Q: The target is the bacterial sulfurtransferase TusB: MSDANFETLHIINKTFSNGALYADCCKAVLPGDAILLIESAVYSACTLQATELVELQVPLYALEVDIQARGISERIHSQVQAINDDTFVSLTCQYKKSISWF

The starting binder is a nanobody: QVQLQESGGGSVQAGGSLRLSCVASGSIFSIFSMDWYRQAPGKQRELVAGILSNGRTIYGDFVKGRFTISRDNAKNTVYLQMDSLKPEDTAVYYCAALAILSEDDIGDYWGHGTQVTVSS

Here is the predicted structure of the unmutated complex.
């Protein structure tokens, strides 16, 4: 088993239309990292759009309030965990560092 | 504005086949991902199949090779070929499109749905 744990939380706030940003993020992700989608990036948590992120095999999160504001709850990929604000705060404390892909 | 209209639903005996069509109208078509969802009474909507703008396809686990999604960009149409139908495939099938053109140009479109009924 990998002993990687809670390394980097990668936070993205842009849609998948930002191809270079997503490509750079995917290159930076390492074992023990996670991805958190907020604001308009929650569209990348939709089933079809999340395909490449799922293949990274790291935890995927999306902020529930942003999902609900956009009306896409029924579209969210089953491997993406919708999280509330309390969990968001917990994740930022749990991971050793965060990188913002804004 | 994009409007989606499904057709091809109906009743069929178990083991039969149906072909659903979804025609997109409006100013936007070939660059979108397009999906089929279904919802049976009392259940949550679930993905049946999707096709990305680059042609990559995705299927729900329950499909198991029985359904095939395809698109004809010249006709602004997405198809769902459903073979080996089972009674548990009975549901309303919805066509959907999620258009993500830029941060300021995002559209989430749904059709009205078409009923598929599979009798044993």
């Amino acid at each position: 088993m990998s002993d990687a744990n809670f390394e980097t939380l990668h936070i993205i706030n842009k849609t998948f239309s930002n191809g270079a940003l997503y490509a750079d993020c995917c290159k930076a992700v390492l074992p023990g990292d996670a991805i958190l989608l907020i604001e308009s990036a929650v569209y990348s948590a939709c089933t079809l759009q999340a395909t490449e992120l799922v293949e990274l095999q790291v935890p995927l999160y999306a902020l529930e309030v942003d999902i609900q504001a956009r009306g896409i709850s029924e579209r969210i990929h089953s491997q993406v965990q919708a999280i509330n604000d309390d969990t968001f705060v917990s994740l930022t404390c749990q991971y050793k560092k965060s990188i913002s892909w804004f | 504005q994009v409007q989606l209209q499904e057709s091809g639903g109906g009743s069929v005996q178990a083991g039969g086949s149906l072909r659903l069509s979804c025609v997109a109208s409006g100013s936007i078509f070939s660059i979108f991902s397009m999906d089929w969802y279904r919802q049976a009474p009392g259940k949550q909507r679930e993905l049946v199949a999707g096709i990305l703008s680059n042609g990559r396809t995705i299927y729900g686990d329950f499909v198991k090779g029985r359904f095939t999604i395809s698109r004809d960009n010249a006709k602004n149409t997405v198809y769902l070929q459903m073979d080996s139908l089972k009674p548990e495939d009975t549901a309303v099938y919805y066509c959907a499109a999620l258009a993500i053109l830029s941060e300021d140009d995002i559209g989430d479109y749904w059709g009205h749905g078409t009923q598929v009924t599979v009798s044993s």

Where do they meet?

A: The site spans target helices bearing Tyr43, Thr47, Leu48, Gln49, Glu74 and Arg75, and a loop around Thr15. The binder's CDR2 loop lies against target Leu48, while CDR3 reaches from target Thr15 to Arg75. Binder Asp35 and Asp108 both form salt bridges with that arginine. Numbering is sequential along each chain, with no antibody scheme. All structures and effects on binding described here are computed predictions, not laboratory measurements.

Q: What happens with binder edits p.Ser33Leu in CDR1 and p.Ile58Val in CDR2?

A: This candidate ranks far lower than the start, which remains the running best. Ser33 originally hydrogen-bonds to target Gln49, and Ile58 rests against target Leu48 and Thr51. Leucine lacks the hydroxyl and valine has less reach, but no reliable pose emerges to show which matters.

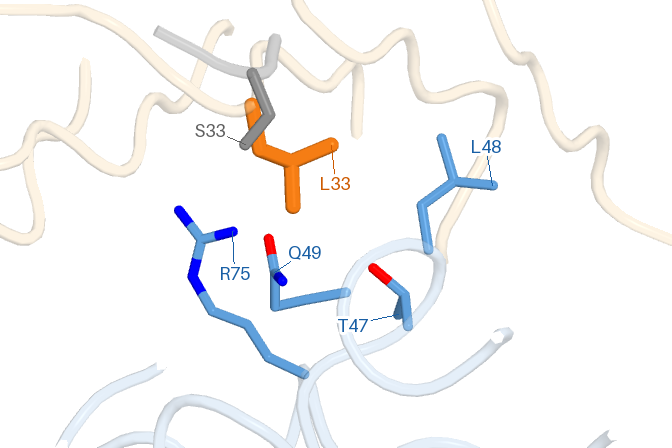
The p.Ser33Leu edit near target Leu48 and Gln49, with the old side chain gray, the new one orange and target residues blue. The close-ups each come from a single predicted structure, whose polar contacts are dashed; some don't hold up in repeat predictions, and the text doesn't count them.

Q: How about p.Asp35Ser, p.Leu52Glu and p.Glu103Asp, one in each CDR?

A: Together they are predicted to stabilize the complex, and all are carried forward. Position 35 loses its salt bridge to target Arg75, while binder Glu52 still lies against target Leu48. The shorter Asp103 keeps hydrogen bonds to target Thr15 and Asn18. Elsewhere, binder Tyr37 gains a hydrogen bond to target Thr47, and the backbone of binder Tyr109 gains one to Arg75. These may offset the lost bridge, but no single edit can take the credit.

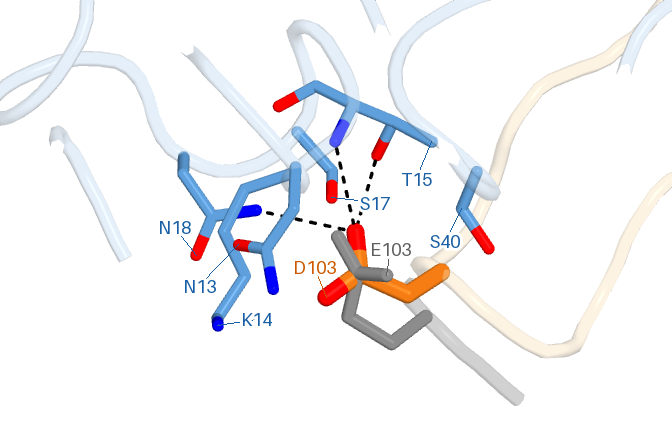
The p.Glu103Asp edit beside target Lys14, Thr15, Asn18 and Ser40.

Q: And p.Arg56His in CDR2 with p.Ala96Met in CDR3?

A: The pair underperforms badly in silico. In the running best, Arg56 hydrogen-bonds to target Thr51, and Ala96 only grazes target Arg75. Histidine may be too short or methionine too bulky, though the candidate's placement is too uncertain to tell.

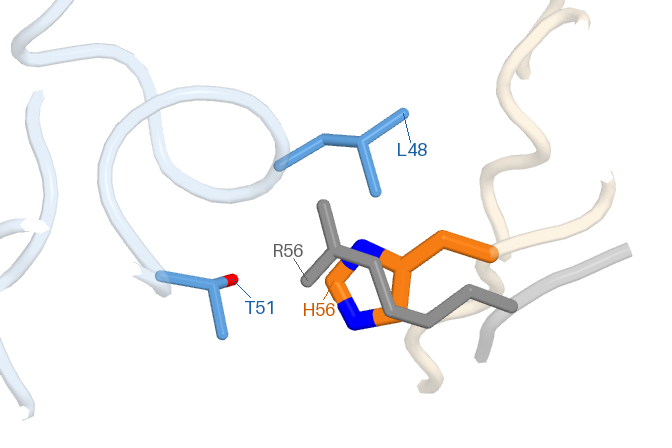
The p.Arg56His edit with target Leu48 and Thr51.

Q: What do p.Phe32Asn in CDR1 and p.Ile51Leu in CDR2 do?

A: The candidate ranks higher and becomes the running best. Phe32 has no consistent target contact, whereas Asn32 sits against target Phe16 and hydrogen-bonds to Gln49. Position 51 only brushes target Leu48 either way. Binder Ile100 also trades target Thr15 for Phe16 and Ser17. An amide suits the polar Gln49 and is a plausible cause, although the edits are not separated.

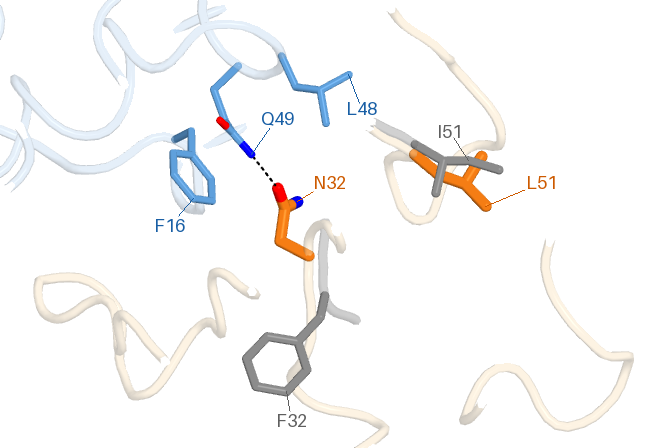
The p.Phe32Asn and p.Ile51Leu edits near target Phe16, Leu48 and Gln49, with the old binder overlaid on the new pose.

Q: What about p.Ser35Asp, which restores the starting residue?

A: It outperforms the running best in silico and is kept. Serine hardly reaches target Leu48, while aspartate recovers the salt bridge to target Arg75, pairing opposite charges. Binder Arg56 also gains contact with Leu48. This isolated edit suggests that the earlier candidate carrying Ser35 improves despite that serine.

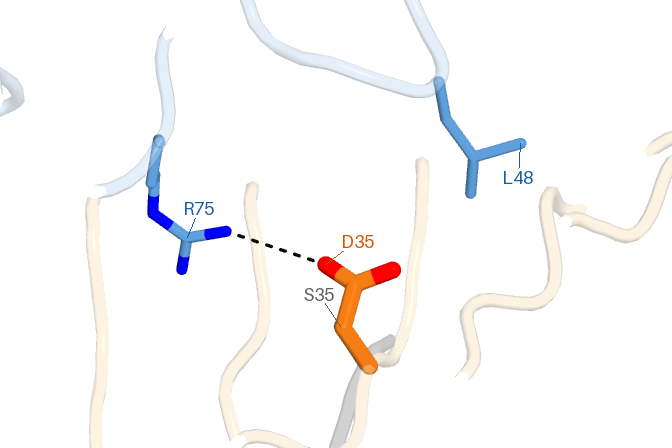
The p.Ser35Asp edit with target Leu48 and Arg75.

Q: How do p.Asn32Glu and p.Ser33Tyr fare with p.Asp108Leu in CDR3?

A: They are predicted to destabilize the complex greatly. Positions 32 and 33 both lose their hydrogen bonds to target Gln49. The pose shifts, with Tyr33 against target Arg75 and Leu108 against target Gly71 and Ile72. The new packing apparently cannot replace those bonds and the salt bridge from Asp108 to Arg75.

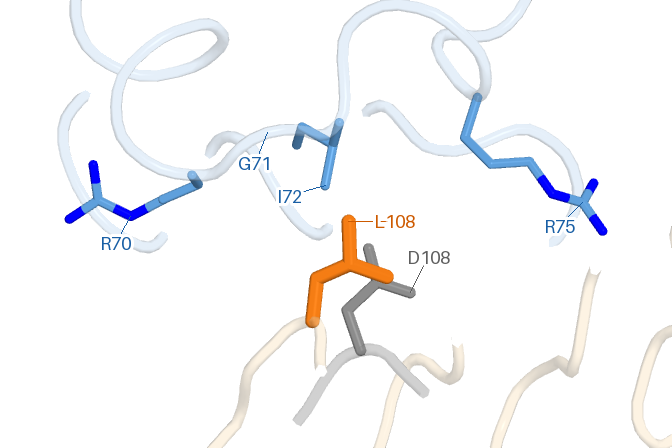
The p.Asp108Leu edit near target Gly71, Ile72 and Arg75.

Q: Take p.Asp35Leu and p.Glu52Ser, plus p.Asp104Tyr in CDR3. What follows?

A: That candidate ranks far lower. Leu35 cannot form the salt bridge to target Arg75, while Ser52 still meets target Leu48. Tyr104 makes closer contact with target Lys14 than aspartate does, but neighboring binder Asp103 loses backbone hydrogen bonds to target Ser17 and Asn18. The missing charge at 35 is a likely contributor.

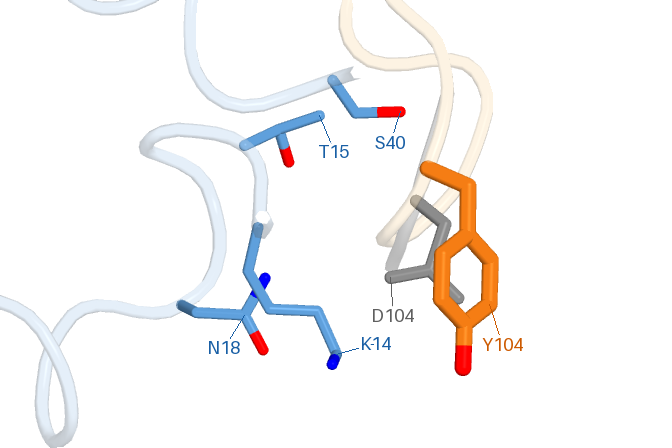
The p.Asp104Tyr edit beside target Lys14, Thr15, Asn18 and Ser40.

Q: And p.Asp103Ser alone?

A: The ranking is essentially unchanged, so Asp103 stays. Serine keeps the backbone hydrogen bonds to target Thr15 and Asn18, losing the one to Ser17. This position now seems to work mainly through its backbone, which would explain why the charge is dispensable.

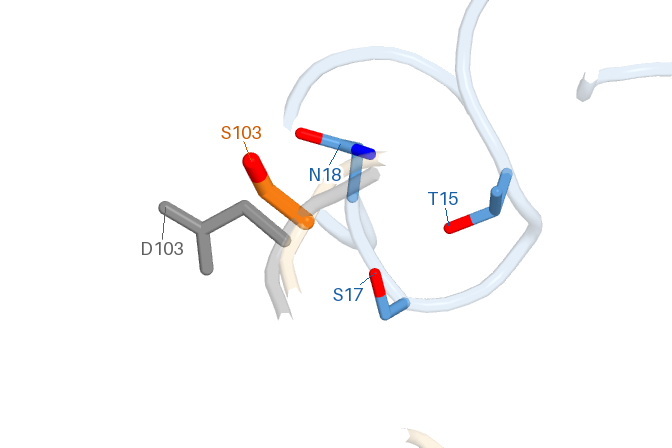
The p.Asp103Ser edit with target Thr15, Ser17 and Asn18.

Q: What of p.Gly50Tyr in CDR2 with p.Asp103Ile?

A: In silico, it underperforms by a wide margin. No dependable pose is available to explain why. Gly50 lies just within reach of target Leu48, where an aromatic ring might not fit, and branched, nonpolar isoleucine might disturb the backbone bonds to the target's Thr15 loop.

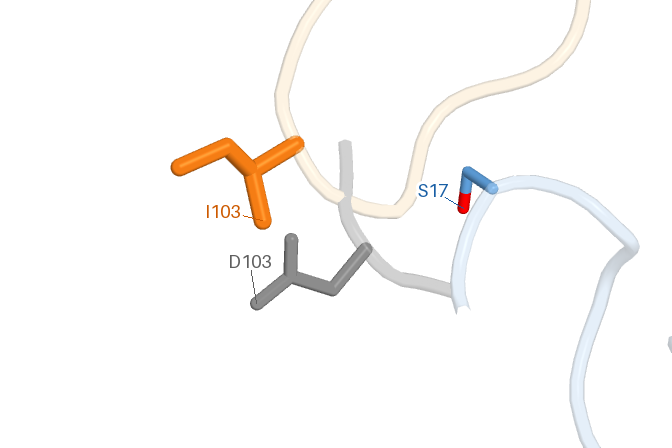
The p.Asp103Ile edit with target Ser17.

Q: What comes of p.Asp35Glu with p.Leu98Asp in CDR3?

A: A large destabilization is predicted, and the binding geometry is unresolved. Glutamate keeps the charge at 35, but its extra length may misalign it with target Arg75. Leu98 normally nestles against target Cys46 and Arg75, where aspartate would remove hydrophobic surface. Either edit could be responsible.

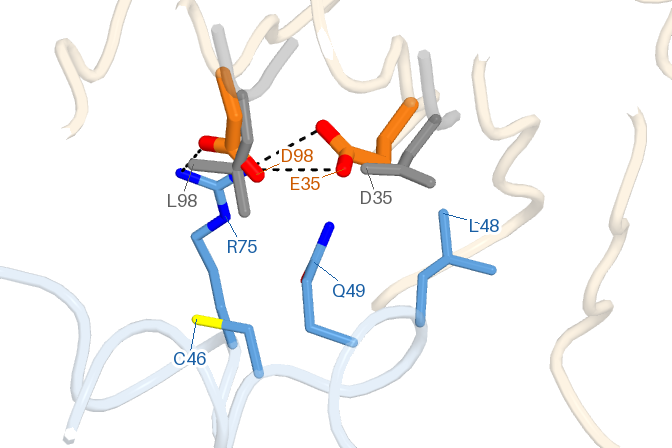
The p.Leu98Asp and p.Asp35Glu edits near target Cys46, Leu48 and Arg75.

Q: How does p.Ser33Val do by itself?

A: It ranks far below the running best. Valine touches target Leu48 but gives up serine's hydrogen bond to Gln49, and binder Arg56 loses contact with target Thr51. So large an effect from a modest edit suggests that this spot needs a small polar side chain, consistent with the leucine and tyrosine candidates.

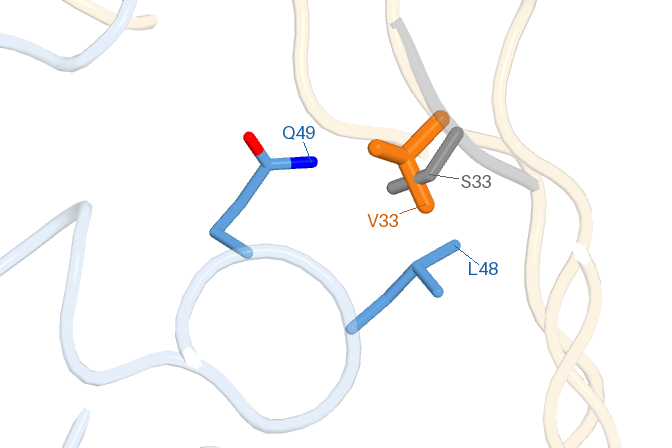
The p.Ser33Val edit beside target Leu48 and Gln49.

Q: What about p.Asn32Lys and p.Arg56Asn?

A: These are predicted to destabilize the complex substantially. Lys32 stays against target Phe16 but lacks the hydrogen bond to Gln49. Arg56 lies across target Leu48 and Thr51 and forms a salt bridge with the target's Glu52, whereas short, neutral Asn56 merely skims Leu48. Both losses may contribute.

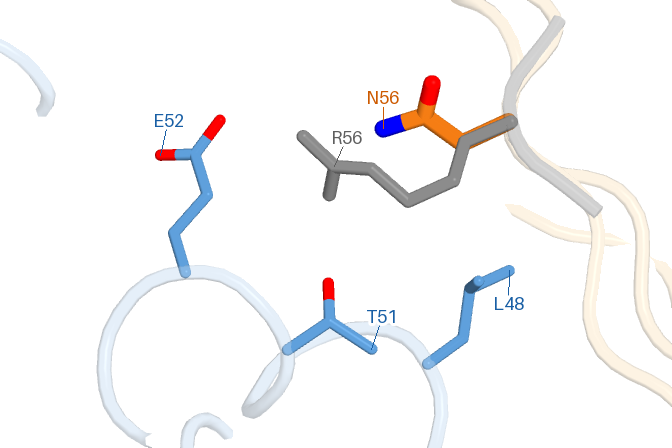
The p.Arg56Asn edit with target Leu48, Thr51 and Glu52.

Q: And p.Leu51Pro with p.Ile58Leu?

A: This candidate ranks lower. Position 51 remains marginal to the interface, while Leu58 keeps contact with target Leu48 but loses Thr47. Nearby contacts rearrange, with some gains, but binder Asn32 loses its bond to target Gln49. Proline's backbone constraint or leucine's different branching could be the cause.

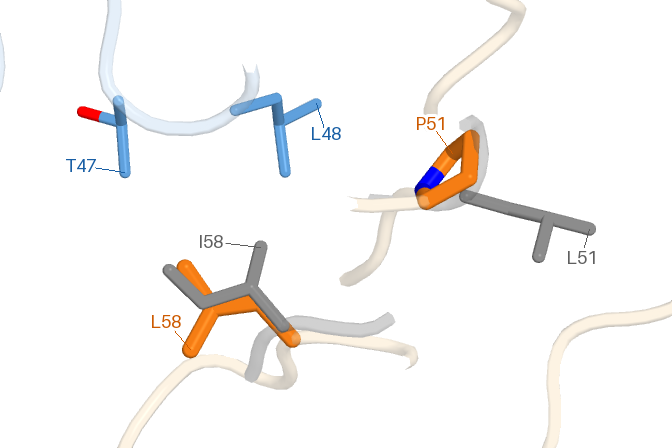
The p.Ile58Leu and p.Leu51Pro edits near target Thr47 and Leu48.

Q: How do p.Leu51Arg and p.Glu52Gly compare?

A: They rank about level with the running best and are not adopted. Arg51, like leucine, scarcely meets target Leu48, and glycine gives up most of binder Glu52's contact with it. Neither side chain appears to carry much of the interface.

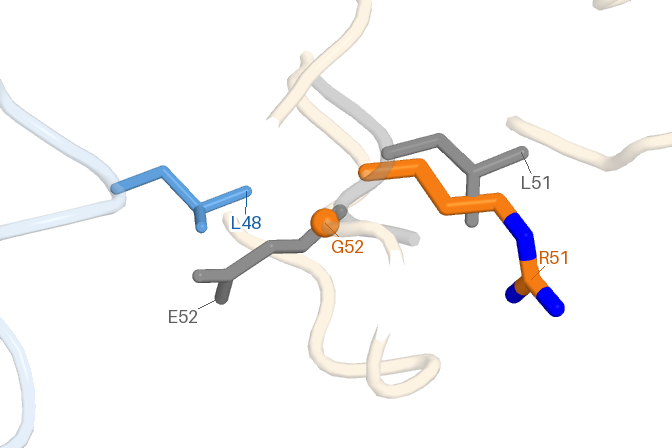
The p.Glu52Gly and p.Leu51Arg edits with target Leu48.

Q: What happens with p.Ser33Trp, p.Leu98Thr and p.Asp108Gly?

A: The combination underperforms severely in silico and cannot be placed with confidence. It removes the hydroxyl that bonds to target Gln49, shortens the side chain against target Cys46, and deletes a charge paired with target Arg75. Their separate costs are unknown.

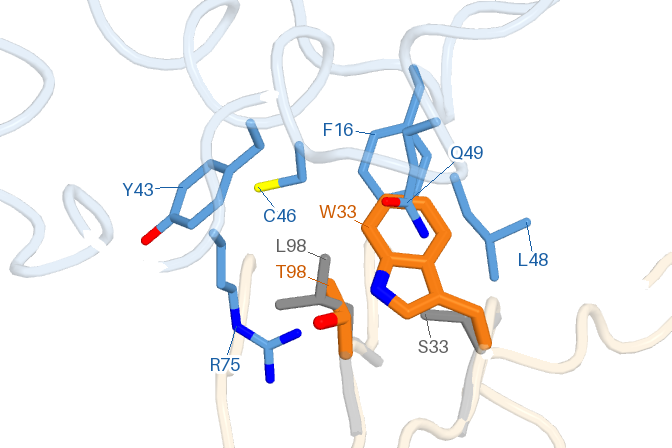
The p.Ser33Trp and p.Leu98Thr edits near target Cys46, Gln49 and Arg75, with the candidate overlaid on the earlier design's pose.

Q: And p.Asn32Ser with p.Asp108Leu?

A: The ranking drops sharply. Ser32 preserves both the contact with target Phe16 and the bond to Gln49. Leu108 still touches target Arg75 but forms no salt bridge, and binder Leu98 moves off target Cys46 onto Phe16, Tyr43 and Gln49. The lost charge is the likelier cause, although p.Asp108Leu is not isolated here.

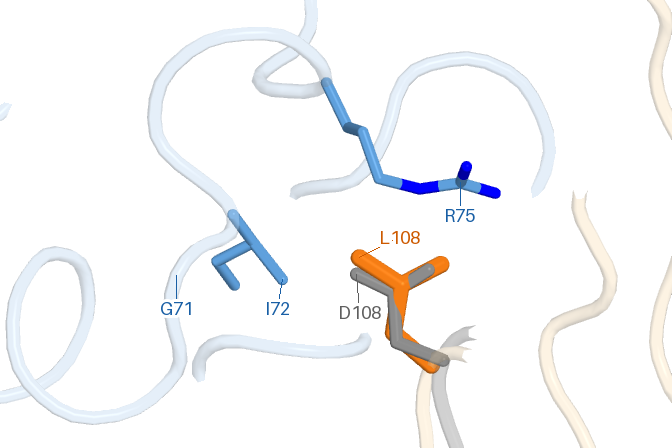
The p.Asp108Leu edit beside target Gly71, Ile72 and Arg75.

Q: What does p.Arg56Lys do?

A: Predicted stability hardly changes, and Arg56 is retained. Lysine loses contact with target Thr51 but keeps Leu48 and the salt bridge to target Glu52. A long, positive side chain seems sufficient, which fits the poor showing of the histidine and asparagine candidates.

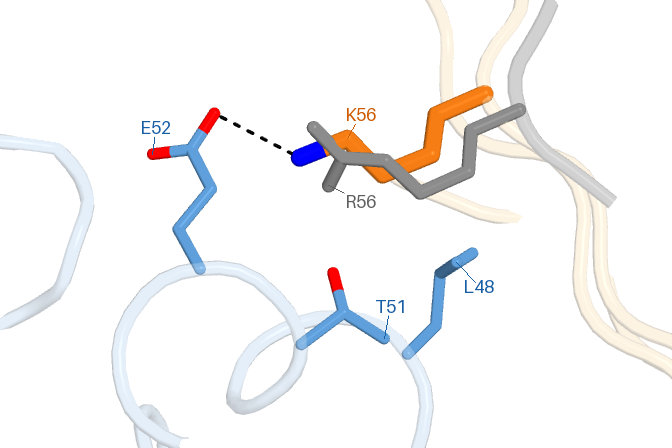
The p.Arg56Lys edit with target Leu48, Thr51 and Glu52.

Q: Which design is best overall?

A: The one carrying p.Phe32Asn, p.Ile51Leu, p.Leu52Glu and p.Glu103Asp, with Asp35 restored. It ranks far higher than the start, and its interface is confidently predicted.

Its sequence is: QVQLQESGGGSVQAGGSLRLSCVASGSIFSINSMDWYRQAPGKQRELVAGLESNGRTIYGDFVKGRFTISRDNAKNTVYLQMDSLKPEDTAVYYCAALAILSDDDIGDYWGHGTQVTVSS

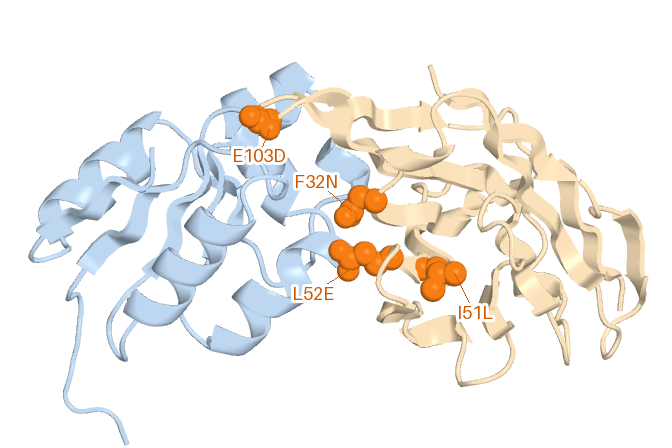
The whole final complex, with the target pale blue, the binder pale orange and side chains that differ from the start as orange spheres.

Q: So what does this target want from a binder?

A: The predictions favor surrounding target Arg75 with binder aspartates at 35 and 108, alongside packing from Leu98 and Trp110. At target Gln49, they favor compact hydrogen-bonding partners, binder Asn32 and Ser33. Single edits support Asp35 and Ser33 most directly.

The modelled interface also sets hydrophobic binder Leu47 and Ile58 on the target's Thr47 and Leu48 patch, a long positive residue at 56 by target Glu52, and framework Arg45 by target Glu74. Binder position 103 accepts a small polar residue that preserves its backbone bonds, and 51 and 52 tolerate some variety.

The predictions argue against bulky or nonpolar residues at 33. Less certainly, because the edits come in groups, they also disfavor removing the charge at 108, making 98 polar, shortening 56 to a neutral residue, or placing proline at 51.